The target is a STAS/SEC14 domain-containing protein from Sphingomonas: MHKLINHNQERIIEVQLTGLCSMEEFRIFTDELRAAIASFPPGDQQPATLYDFTDATIQTQEVVAAMKALAEHPAMIHRRVAMYTEGVLARRQALRISENRENMRVFKSRVEAIEWLKTV

Our starting binder is a nanobody, numbered sequentially along its chain: QVQLVESGGGLVQTGGSLRLSCAASGRTSDISIIGWFRQAPGKEREFVSSITSARGSEFYANSVKGRFTISRDNAKNTVYLQMNSLKAEDTAVYYCAALPRGPFDFDEFFGYSYWGQGTQVTVSS

In silico complex, binder last:
Amino acid sequence: MHKLINHNQERIIEVQLTGLCSMEEFRIFTDELRAAIASFPPGDQQPATLYDFTDATIQTQEVVAAMKALAEHPAMIHRRVAMYTEGVLARRQALRISENRENMRVFKSRVEAIEWLKTV
Amino acid sequence: QVQLVESGGGLVQTGGSLRLSCAASGRTSDISIIGWFRQAPGKEREFVSSITSARGSEFYANSVKGRFTISRDNAKNTVYLQMNSLKAEDTAVYYCAALPRGPFDFDEFFGYSYWGQGTQVTVSS
């Protein structure tokens, strides 16, 4: 299950993932992410994304690979992305998703993730 | 292969309401997002609102949030924009647009591919 929250002033899209994501849910999420990004007025940079993985379970290999492919897509590669989780296994999955991305980082807390997104 | 037809535009006084319709026909299963854009004379086209096909997730520009409501009727392949508390600044041609269903295989993340011909909304004092 996923939820998107637009923070229009900060130009941040918050994504909360709960439990296990199916590939059908991932496809729905990607369309909603496209819609969310498109809803922001033009600016020097596209809006950033903040992933909250606090209540996410360990994801399947297929979903992790799909999230990695999305992160590496030419339309997304310049976006700033922060992910946070406290779990060791969830952290390993997040690091794999982000391994080929500049501007994409994994944190242990929401506060650290937001502080990094606010830096230029 | 998708056609979009807007209707419901017209002349209305400040504070009034209008309801726009966007009827989609053709290969509508290829559409994941339908949105409304507007263009005032001498200005660039701007995003107004959009709705996703799968869950009906709604998005609004800050300038219309709280005044406009987007909705859909999947049986009729029609998306509506209810516009309340209209202001002179809302005067524009309103366009319906559609973003195709697209995982990572599409390069059109921000480009709506299908556009209607537009419907004029004029808000007078």

The site centers on a target helix carrying acidic D31 and E32, basic R27 and R34, and nonpolar I28 and A35. Nearby lies a patch of L70, H73, A75 and M76. The binder's CDR1 and CDR2 meet the helix, while CDR3 spans target R34 and the patch. All structures and outcomes here come from prediction, with nothing measured in an assay.

We begin with A54->R + F106->S. Binder A54, in CDR2, rests on target I28, while F106, in CDR3, grazes target H73. The modelled interface improves, and we keep both mutations. R54 still meets I28, adds a salt bridge to target D31 and lies against target R27 despite their like charges. S106 remains peripheral, so the bridge is the likelier cause, though neither mutation is tested alone.

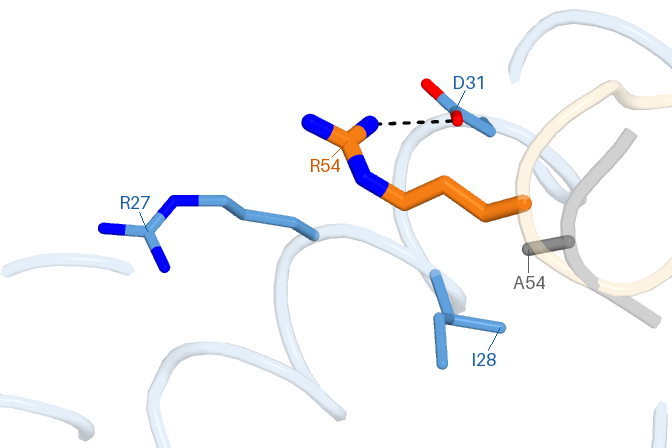
A54->R beside target R27, I28 and D31, with the old side chain gray, the new one orange and target residues blue. Each close-up shows one of several predicted models, with close polar atoms joined by dashes; the text goes by what most predictions agree on, which may be fewer bonds.

Next comes S57->T + F109->Y. Binder S57 hydrogen-bonds to target E32, and F109 nestles among target R34, H73, A75 and M76. The ranking hardly moves, so neither is kept. The contacts persist, probably because threonine preserves the hydroxyl and tyrosine the ring.

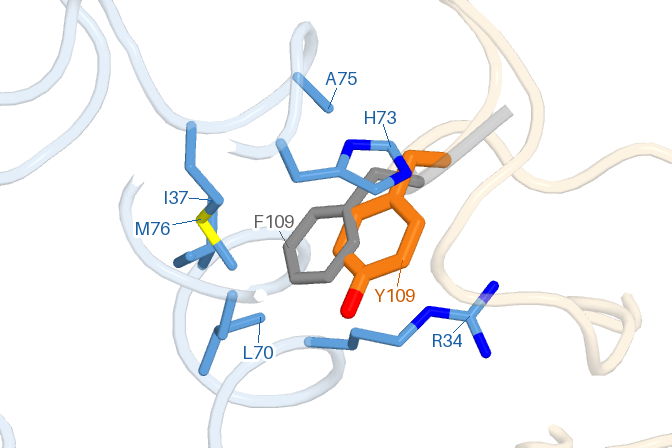
F109->Y among target R34, H73, A75 and M76.

Now take R54->I + S106->N. Binder R54 bridges to target D31, and S106 only brushes target H73. This design ranks lower than the best design so far. I54 retains only target I28, while N106 stays marginal. Losing the charge pair plausibly explains the drop.

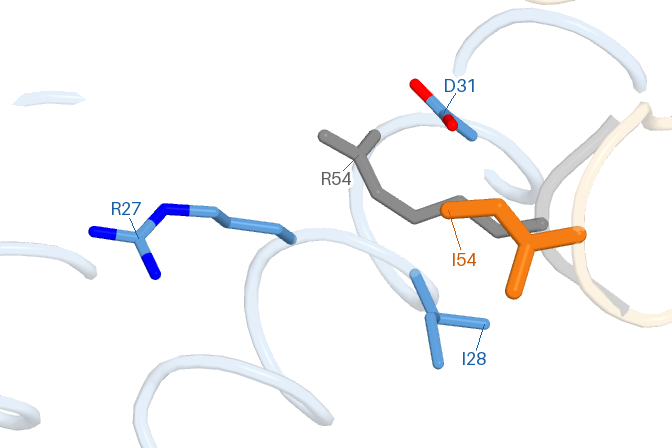
R54->I beside target R27, I28 and D31.

What about S32->R + R54->Q? Both old residues engage target D31, the CDR1 serine through a hydrogen bond and the arginine through its salt bridge. Predicted binding is about the same, and we keep neither. Q54 touches only target I28, but R32 now pairs with D31, albeit near positive target R34. One bridge may substitute for the other.

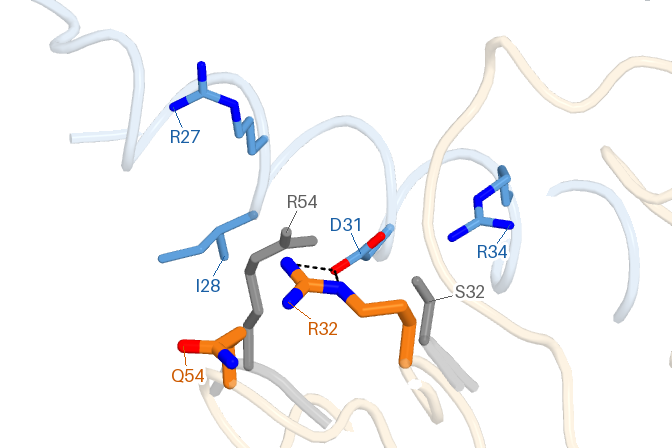
S32->R + R54->Q with target R27, I28, D31 and R34.

In I33->L + F104->V + F109->L, binder I33 starts against target R34 and A35, F104 against target H73, and F109 in the patch. The modelled interaction gets weaker. L33 loses R34 and V104 scarcely reaches H73, while L109 keeps its partners. Smaller aliphatic side chains may cover this surface less well than rings, but we cannot single out one mutation.

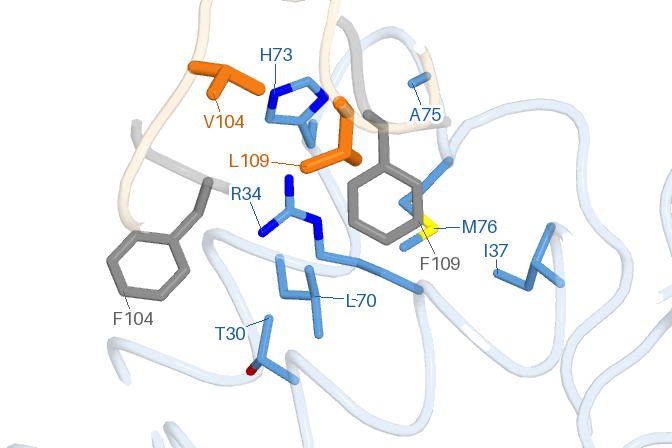
F104->V + F109->L near target R34, H73, A75 and M76.

Consider S57->N + P103->A + F109->M. Binder S57 hydrogen-bonds to target E32, P103 touches target T30 and bonds through its backbone to target H73, and F109 occupies the patch. The modelled interface deteriorates sharply. Both hydrogen bonds disappear, as does the T30 contact, although M109 retains its neighbors. Losing the hydroxyl, the ring and proline's rigidity could each contribute.

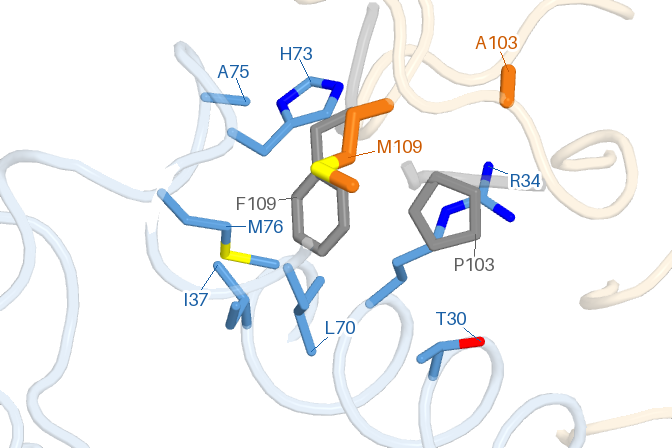
P103->A + F109->M with target T30, R34, H73 and M76.

We turn to S32->D + I33->R + L99->P. Binder S32 bonds to target D31, while I33 and L99 both lean on target R34. This combination is predicted to weaken binding greatly. The binder cannot be placed reliably, so we have no new contacts to read. Chemistry suggests repulsion, with an acid beside D31 and a base beside R34, and proline may distort CDR3.

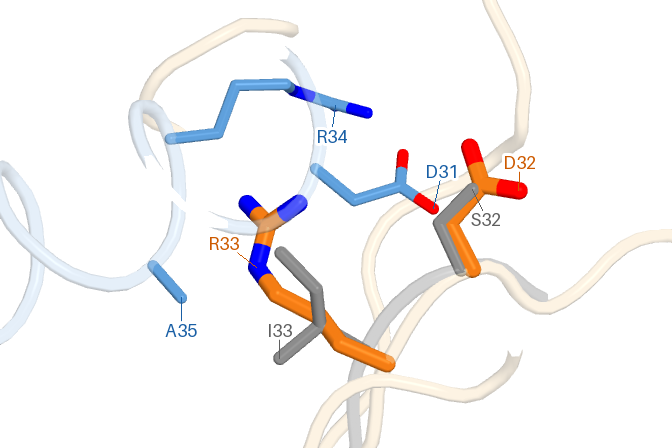
S32->D + I33->R laid onto the earlier design's pose, with target D31, R34 and A35.

Back in CDR2, we try T52->F + R54->K. Binder T52 sits against target D31 and E32, and R54 pairs with D31. The design ranks far lower, and its position on the target is again uncertain. Since lysine preserves the charge, crowding by phenylalanine is a reasonable but unproven explanation.

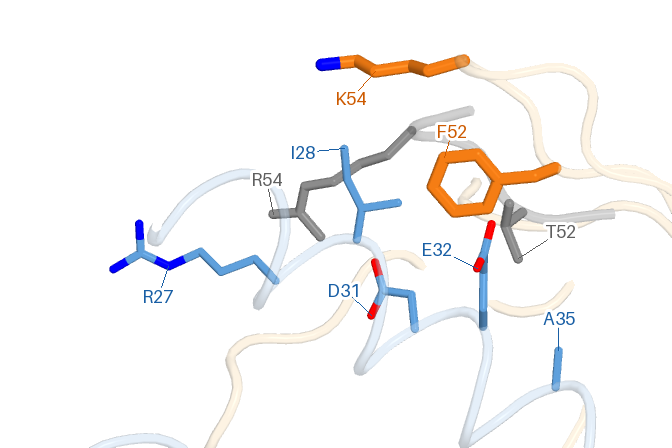
T52->F + R54->K near target R27, I28, D31 and E32.

With T52->G + F104->L, we change the same threonine, beside the target's two acids, and the ring touching target H73. The pair is expected to hurt. G52 makes no lasting contact, while L104 forms a backbone hydrogen bond to H73. Binder I33 also loses target R34. Glycine may leave a gap or loosen CDR2, and the missing ring may matter too.

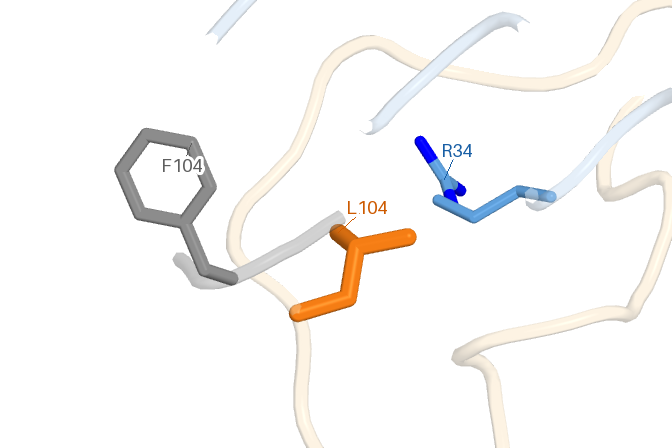
F104->L near target R34, with the old binder laid onto the new pose.

In CDR3, we make L99->M + P100->L + G102->D. All three old residues face target R34: L99 lies against it, P100 offers a backbone hydrogen bond, and G102 skims it. The modelled interaction gets stronger, making this the best design so far, and all three carry forward. M99 and L100 preserve the old contacts, and D102 has no stable partner. Binder F109 gains target L70, while P103 loses its bond to target H73. The loop may settle differently, but these contacts do not clearly explain the gain.

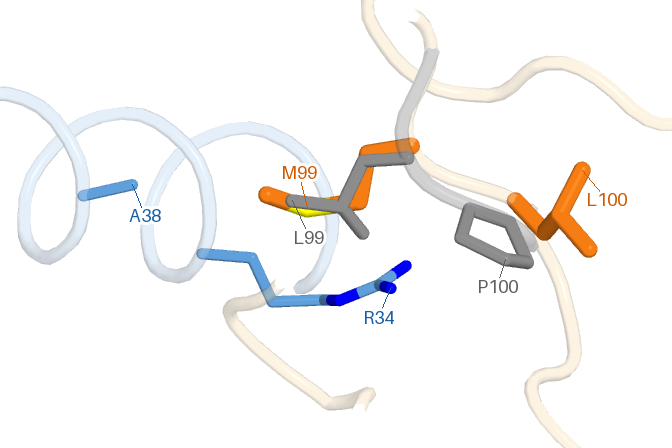
L99->M + P100->L beside target R34 and A38.

From there we try S32->Y + P103->Y. Binder S32 hydrogen-bonds to target D31, and P103 now only grazes target R34. The design ranks lower. Y32 lies against both but loses the hydrogen bond, while Y103 meets target T30 and R34 and bonds through its backbone to target H73. The added contact may not repay the lost serine bond or proline's stiffness.

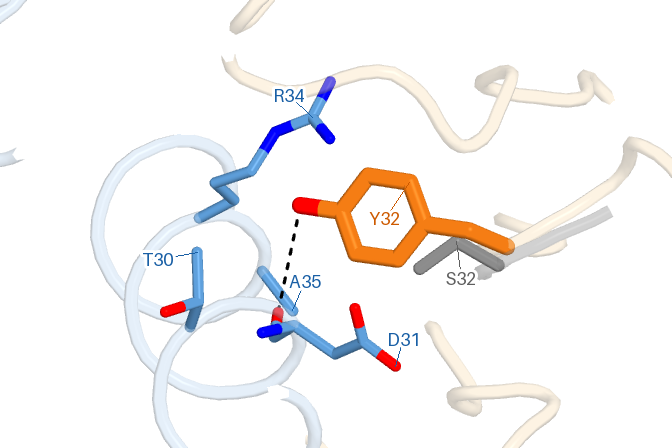
S32->Y with target T30, D31, R34 and A35.

Next is S57->T + E58->T. Binder S57 bonds to target E32, whereas E58 has no consistent partner. The modelled interface is about as good as before, and neither is adopted. T57 again keeps the bond and T58 stays unengaged, which probably explains the tolerance.

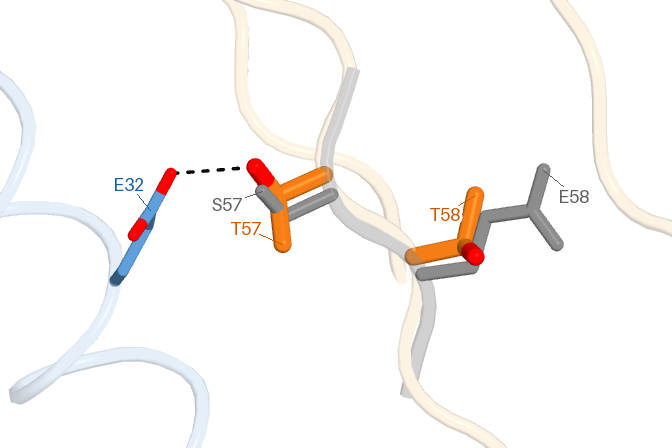
S57->T + E58->T near target E32.

Now consider I33->V + E108->V + F109->Y. Binder I33 touches target R34 and A35, E108 brushes R34, and F109 covers the patch. The ranking holds roughly level, so we stay put. V33 loses R34, V108 makes no regular contact, and Y109 gives up target L70 and M76. These contacts seem dispensable in this combination.

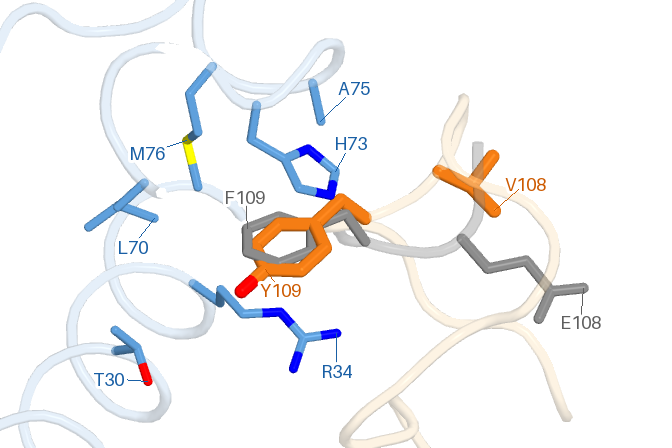
E108->V + F109->Y with target R34, L70, H73, A75 and M76.

In T52->V + S57->T, both old residues contact target E32, and T52 also meets target D31. Predicted binding barely changes, and we keep neither. Both replacements preserve those contacts, and binder R101 gains a salt bridge to D31. Valine resembles threonine in shape, suggesting that size matters more than the hydroxyl at 52.

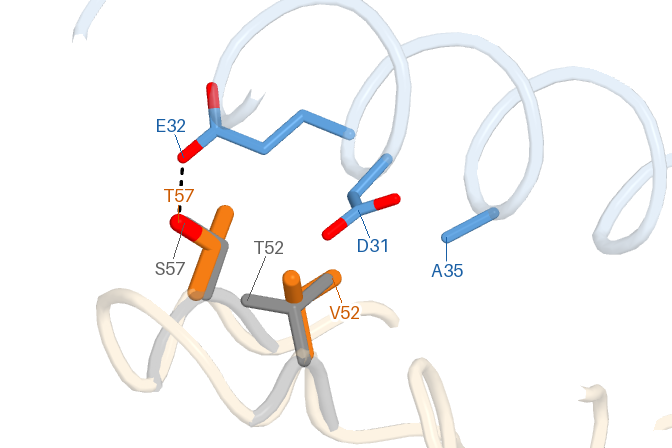
T52->V + S57->T beside target D31, E32 and A35.

Then comes I33->V + T52->V + R55->S. Binder I33 and T52 rest on the helix, while R55 bridges to target E32, bonds to target H2 and touches target I28. This is expected neither to help nor to hurt, and is not retained. V33 again loses target R34, and V52 keeps its contacts. S55 hydrogen-bonds to E32, perhaps offsetting the arginine's lost interactions.

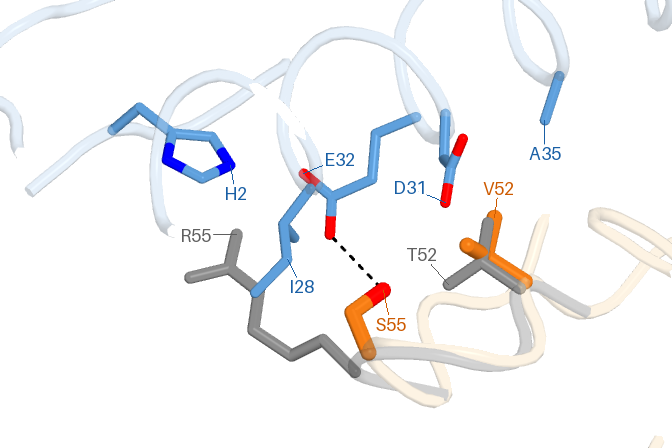
T52->V + R55->S with target H2, I28, D31 and E32.

The best design overall carries A54->R + L99->M + P100->L + G102->D + F106->S and ranks higher than the start, with a confidently predicted interface: QVQLVESGGGLVQTGGSLRLSCAASGRTSDISIIGWFRQAPGKEREFVSSITSRRGSEFYANSVKGRFTISRDNAKNTVYLQMNSLKAEDTAVYYCAAMLRDPFDSDEFFGYSYWGQGTQVTVSS

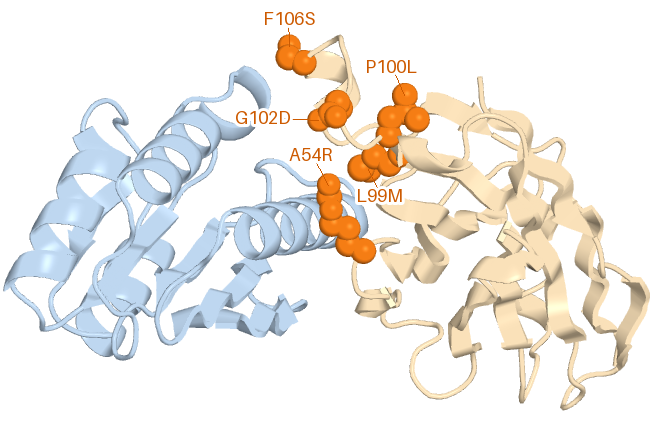
The final complex, with the target pale blue, the binder pale orange and side chains that differ from the start as orange spheres.

So what does this target want? Along its helix, the predictions favor an arginine paired with target D31, supplied here by binder position 54, and hydrogen-bond donors facing target E32: serine or threonine at 57, arginine or serine at 55. They favor compact, branched side chains at binder 33 and 52. In CDR3, they favor backbone bonds to target R34, an aromatic residue at 109 on the patch beside binder F110, and M99, L100 and D102 as a set.

Designs that put phenylalanine or glycine at binder 52, replace binder P103 or F104, or combine an acid at 32, a base at 33 and proline at 99 all rank lower. The predictions argue for avoiding these, with the caution that every mutation is judged alongside others.